User: The target is the C-terminal domain of peptidase M15A.

Target sequence: MKRPYTGNKDGAAAGEHPQLTALMKELFKAYNPALWNNGSWGVRNMRGKESLSVHATGRACDISWRNMGDGKRGVAKGGRKYAMAAMDYLVKHADELGIEMIIDYFPAPHGRAAKCDRDMAWQKYTKETVHGAPNGDWFHVEVDGKKSSEQIKAVFVANPPAQVVVGA

Starting minibinder: GLTDDERDREKRRALKEAEPAIANIESLSEAQLRALIALMPPQPGGYIAAENYTPEDLRQRIKQFTDSNEQYIDSV

Model: All structures and binding effects described here are computed, not measured.

User: What does p.Asn69Gln do to the binder?

Model: Asn69 lies in helix 3, and its contacts are unknown because the starting design has no reliable placement on the target. Predicted affinity falls. The longer amide does not settle the binding mode, and the start remains the reference, the best design so far.

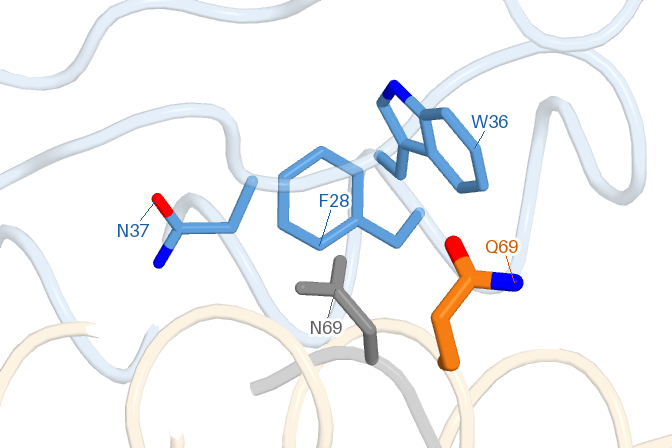
The site of p.Asn69Gln, with the old side chain in gray, the new one in orange, and target residues Phe28, Trp36 and Asn37 in blue. In every panel, a dashed line is a polar contact in that particular model; only those that persist from model to model count as bonds in the text.

User: What about p.Gln64Tyr?

Model: Gln64, also in helix 3, has no assignable partners. This variant is expected to be a weaker binder. Its placement is uncertain too, so no contact explains why an aromatic ring does worse than the amide.

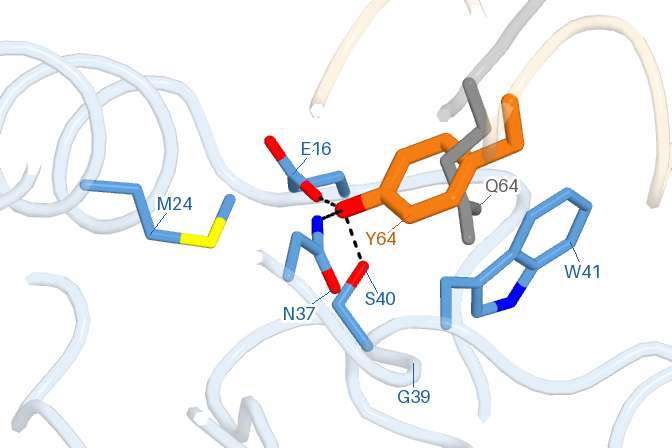
The p.Gln64Tyr substitution beside target residues Asn37, Ser40 and Trp41.

User: And p.Asn69Phe?

Model: This replaces Asn69, its partners still undefined, with a hydrophobic ring. The variant underperforms in silico and has no dependable pose. Added bulk or the loss of a hydrogen-bonding group could be responsible.

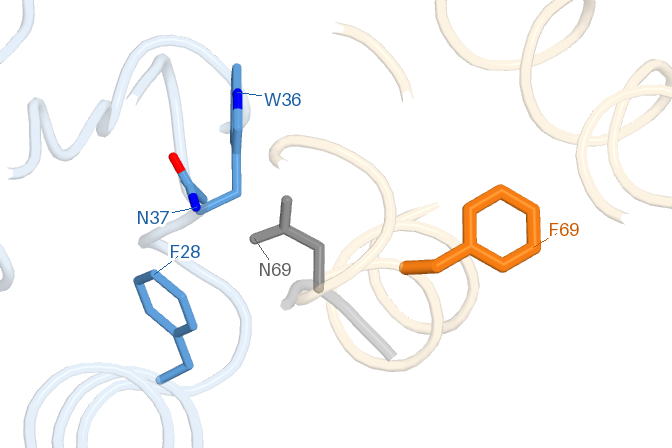
Target residues Phe28, Trp36 and Asn37 around p.Asn69Phe.

User: How does p.Ser68Leu fare?

Model: Ser68 is the adjacent helix 3 residue, likewise without known contacts. Predicted affinity is lower with leucine. A small hydroxyl gives way to a branched hydrocarbon, but the complex is too uncertain to show why that matters.

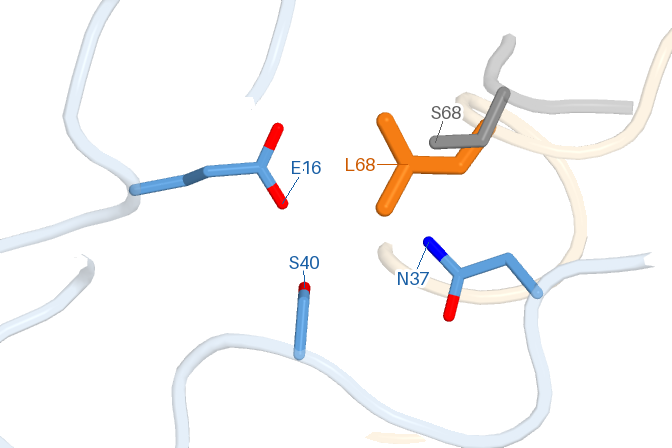
A view of p.Ser68Leu with target residues Glu16, Asn37 and Ser40.

User: What happens with p.Gln43Arg?

Model: Gln43 sits in the binder's long loop, with no contacts that can be trusted. Predicted affinity rises sharply, and the binder takes up a defined pose. Arg43 hydrogen-bonds to the target's Asn38 backbone and to its His55, and lies against its Gly39. Arginine's reach and hydrogen-bond donors probably anchor the loop. This variant becomes the reference.

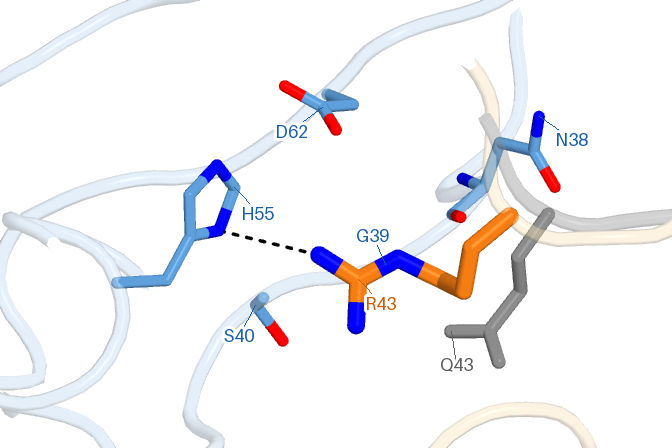
The p.Gln43Arg substitution among target residues Asn38, Gly39, His55 and Asp62.

User: What about p.Asp5Asn + p.Arg43Leu?

Model: Asp5, in helix 1, forms a salt bridge with target Lys77, while Arg43 engages target Asn38, Gly39 and His55. The pair is predicted to diminish binding. Asn5 only grazes target Gly69, Asp70 and Gly71, Leu43 hardly reaches target Asn38, and binder Tyr47 no longer rests on target His55. Both substitutions remove a charge along with polar contacts, so either may contribute.

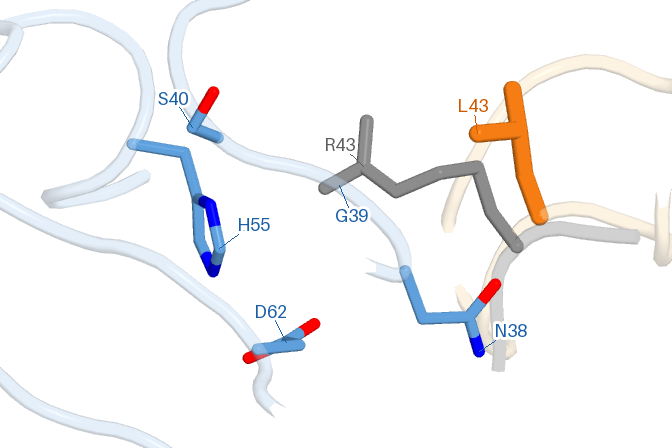
The p.Arg43Leu site with target residues Asn38, Gly39, His55 and Asp62.

User: And p.Ser75Ala?

Model: Ser75, near the end of helix 3, rests against target Pro33. Predicted affinity is far lower, and the pose becomes uncertain. That modest contact does not explain so large an effect from removing a hydroxyl.

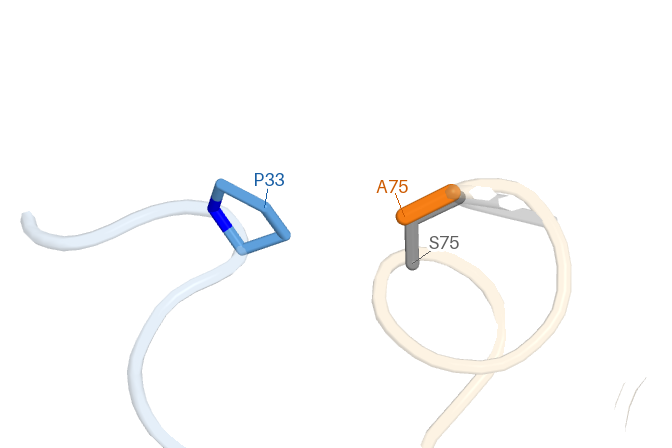
Target Pro33 beside p.Ser75Ala.

User: How does p.Pro41His + p.Arg43Gln compare?

Model: In the loop, Pro41 lies against target Trp36, and Arg43 hydrogen-bonds to target Asn38 and His55. The variant is expected to be a much weaker binder, with no settled placement. Returning to the starting glutamine could be enough to account for this, so the histidine's own effect is unknown.

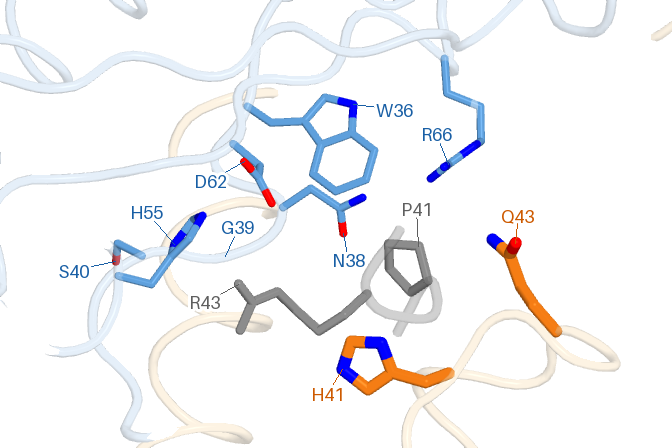
The p.Pro41His + p.Arg43Gln variant overlaid on the reference pose, with target residues Trp36, Asn38, His55 and Arg66.

User: What does p.Tyr53Leu + p.Asn69Tyr do?

Model: Loop residue Tyr53 leans on target Arg44. In the reference, Asn69 fits against target Trp36 and Asn37 and hydrogen-bonds to the latter's backbone. Predicted affinity falls steeply, and no new contacts can be assigned. Tyrosine may be too large for position 69, though losing the ring at 53 could also matter.

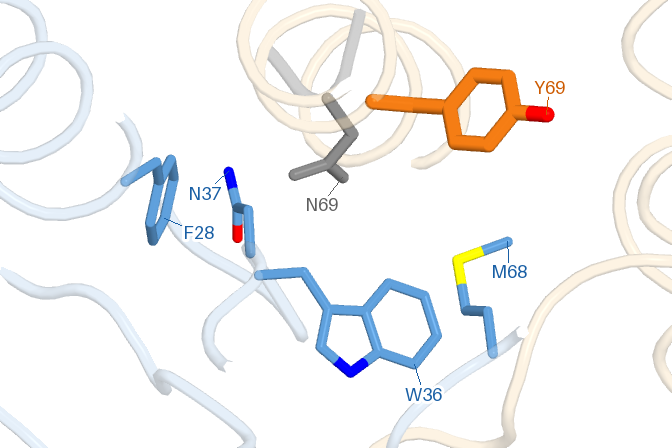
The p.Asn69Tyr site with target residues Phe28, Trp36, Asn37 and Met68.

User: And p.Pro41Trp + p.Gln60Val?

Model: Pro41 contacts target Trp36, while Gln60 in helix 3 lies along target Trp41 and hydrogen-bonds to its backbone. This variant greatly underperforms in silico and cannot be placed reliably. Tryptophan may crowd or loosen the loop, and valine's side chain cannot hydrogen-bond, but their effects are not separable.

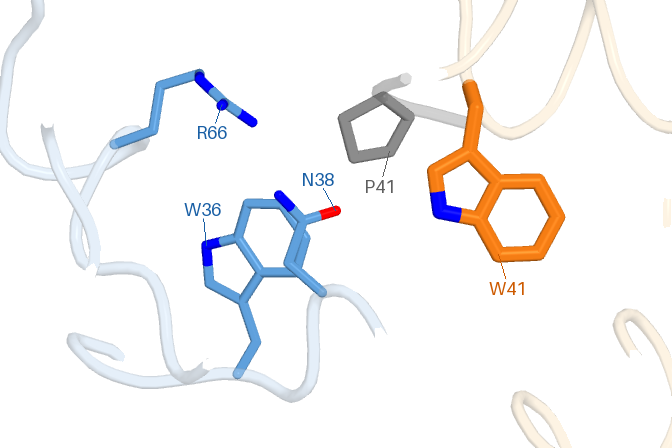
The p.Pro41Trp substitution superimposed on the reference pose, near target residues Trp36, Asn38 and Arg66.

User: What about p.Ser68Asn?

Model: Ser68 sits against target Asn37 and hydrogen-bonds to it. The substitution is predicted to diminish binding severely, leaving no clear pose. Asparagine is polar too, so polarity alone seems insufficient. Together with the earlier leucine, this suggests room for only a small side chain.

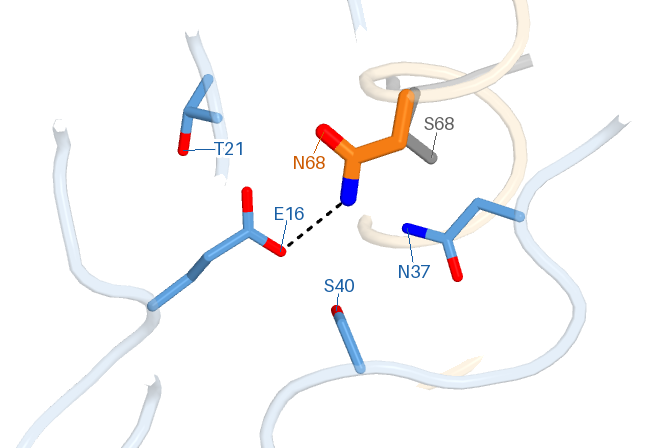
Target residues Glu16, Thr21, Asn37 and Ser40 around p.Ser68Asn.

User: How does p.Asn69Ser turn out?

Model: Asn69 touches target Trp36 and bonds to the backbone of target Asn37. With serine, predicted affinity is much lower and the binding mode is unresolved. Serine may be too short to make that bond. Since glutamine and phenylalanine also do worse in the starting design, the position appears to need both asparagine's length and its amide.

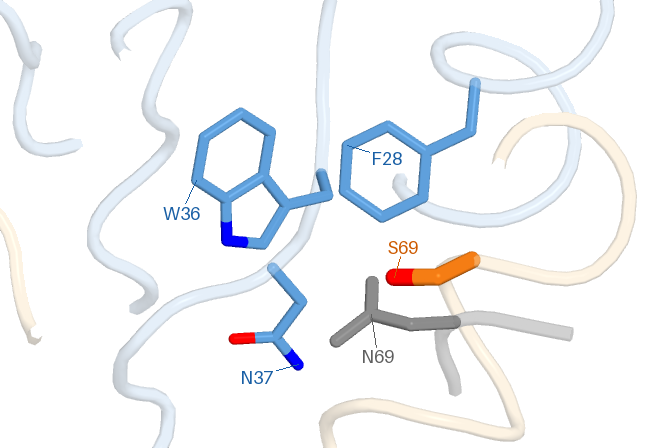
A view of p.Asn69Ser with target residues Phe28, Trp36 and Asn37.

User: What happens with p.Arg61His + p.Ser68Thr?

Model: Arg61, in helix 3, hydrogen-bonds to the backbone and side chain of target Asn38, and Ser68 bonds to target Asn37. Predicted affinity falls a long way, and the placement becomes unreliable. Histidine lacks arginine's reach, while threonine keeps the hydroxyl but adds a methyl group where space may be tight. Either could disturb the fit.

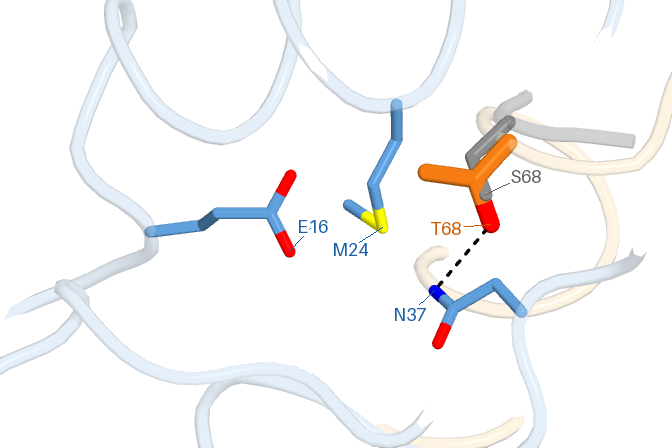
The p.Ser68Thr site with target residues Glu16, Met24 and Asn37.

User: And p.Arg61Leu + p.Gln71Met?

Model: Arg61 holds target Asn38, whereas Gln71, further along helix 3, only brushes target Phe28, Lys29 and Asn32. This is expected to be a far weaker binder, and its contacts cannot be resolved. Losing the arginine's hydrogen bonds is a plausible cause, although neither variant at position 61 changes it alone.

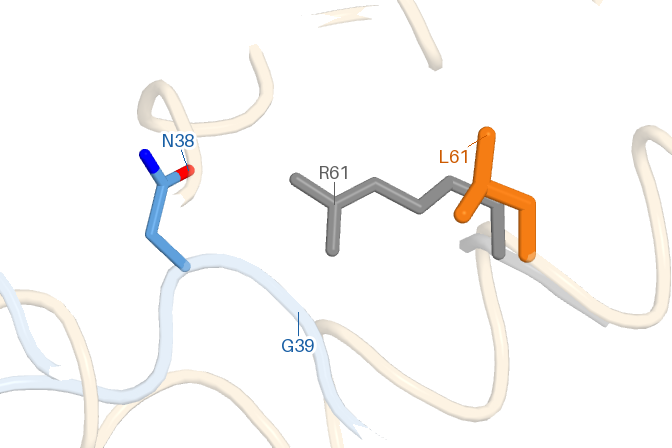
The p.Arg61Leu substitution overlaid on the reference pose, beside target residues Asn38 and Gly39.

User: What does p.Gly45Pro + p.Gln71Leu do?

Model: Loop residue Gly45 makes only glancing contact with target Arg47 and Trp138, as Gln71 does with target Phe28, Lys29 and Asn32. The pair is predicted to boost binding greatly and becomes the reference. Pro45 nestles against target His131 and Trp138, and Leu71 against target Lys29. Binder Tyr47 shifts its hydrogen bond and packing from target His55 to target Asp62, while binder Ile48 leaves target Arg44.

Proline may stiffen the loop while offering a nonpolar surface to the aromatic rings, and leucine may suit the hydrocarbon stem of lysine. Neither can be credited alone.

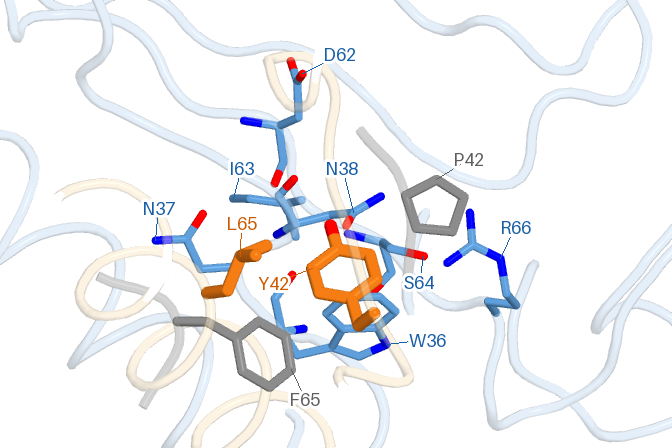
Target residues Trp36, Asn38 and Arg66 with a separate variant, p.Pro42Tyr + p.Phe65Leu, overlaid on the earlier reference pose.

User: How does p.Pro42Tyr + p.Phe65Leu compare with its own reference, the design carrying only p.Gln43Arg?

Model: This variant comes just before p.Gly45Pro + p.Gln71Leu in the series. Loop residue Pro42 skims target Asn38, and Phe65 in helix 3 presses on target Trp36. Predicted affinity is far lower, with no trustworthy pose. A more flexible loop or the loss of aromatic packing could explain it. Pro42 and Phe65 are kept, and the design with Pro45 and Leu71 goes forward.

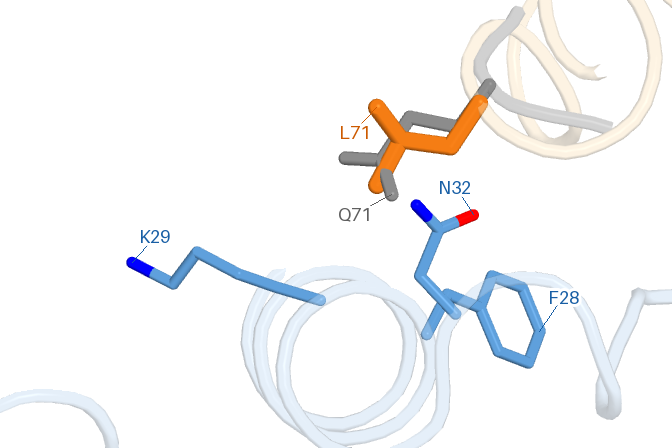
The p.Gln71Leu site with target residues Phe28, Lys29 and Asn32.

User: What about p.Met40Val + p.Glu56Ala?

Model: Neither Met40 in the loop nor Glu56 in helix 3 has a persistent target contact. The variant outperforms the reference in silico and replaces it. Val40 and Ala56 make no lasting contact either, but other binder residues do: Asp4 gains a salt bridge with target Arg73, Arg43 gains one with target Asp62, and Asp57 settles against target Arg44. Binder Tyr47 loses its packing on target Asp62 but keeps the hydrogen bond. The benefit seems indirect, perhaps a small adjustment of loop and helix, and cannot be assigned to either substitution.

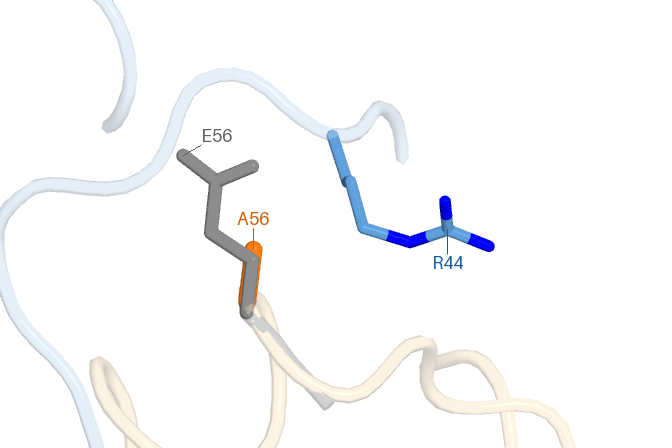
Target Arg44 with p.Glu56Ala.

User: And p.Pro42Ser + p.Leu71Tyr?

Model: The backbone of Pro42 now hydrogen-bonds to target Asn38 and Arg66, and Leu71 rests on target Lys29. Predicted affinity falls sharply, and the pose is no longer well defined. Serine may relax a backbone that proline holds in position, or tyrosine may fit poorly against the lysine.

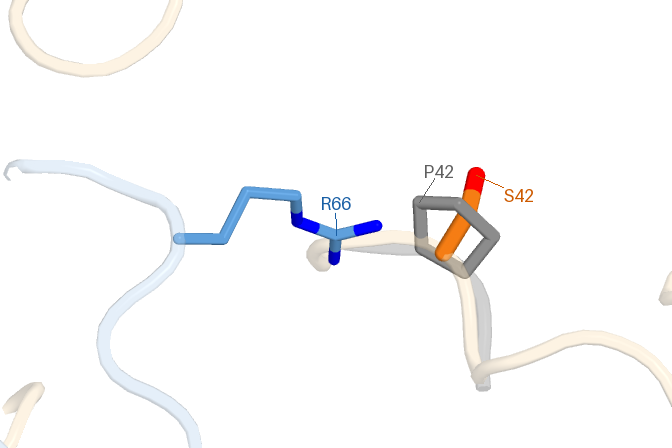
The p.Pro42Ser substitution superimposed on the reference pose, beside target Arg66.

User: Which design comes out best overall?

Model: It carries p.Met40Val + p.Gln43Arg + p.Gly45Pro + p.Glu56Ala + p.Gln71Leu. Its predicted affinity is far higher than the start's, and its interface is modelled with confidence.

Final sequence: GLTDDERDREKRRALKEAEPAIANIESLSEAQLRALIALVPPRPPGYIAAENYTPADLRQRIKQFTDSNELYIDSV

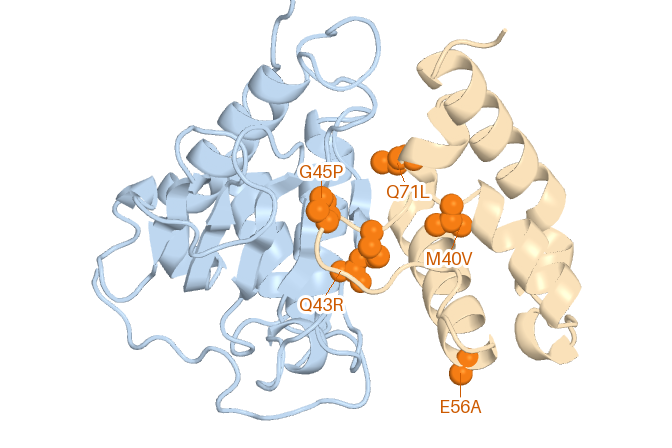
The whole final complex, with the target in pale blue, the binder in pale orange, and side chains that differ from the start as orange spheres.

User: What does this target want from a binder?

Model: The predictions favor a loop and a helix that together grip the target from Trp36 to Trp41. The clearest preference is for arginine at binder position 43, long and positively charged, reaching the target's Asn38 backbone and Asp62. Prolines at 41, 42, 44 and 45 surround it and meet target Trp36, Asn38 and Trp138, though none is tested alone.

On helix 3, they favor small polar Ser68 and Asn69 against target Asn37, and Ser75 against target Pro33. Less directly supported are long hydrogen-bonding side chains at 60, 61 and 64, aromatic rings at 65 and 72 against target Trp36, and leucine at 71. Binder aspartates at 4, 5, 8 and 57 complement the target's Arg73, Lys77 and Arg44.

The predictions argue against enlarging Ser68, resizing Asn69, removing the hydroxyl of Ser75 or putting a shorter, neutral residue at 43. On the evidence of paired substitutions, they also disfavor replacing Pro41, Pro42 or Arg61.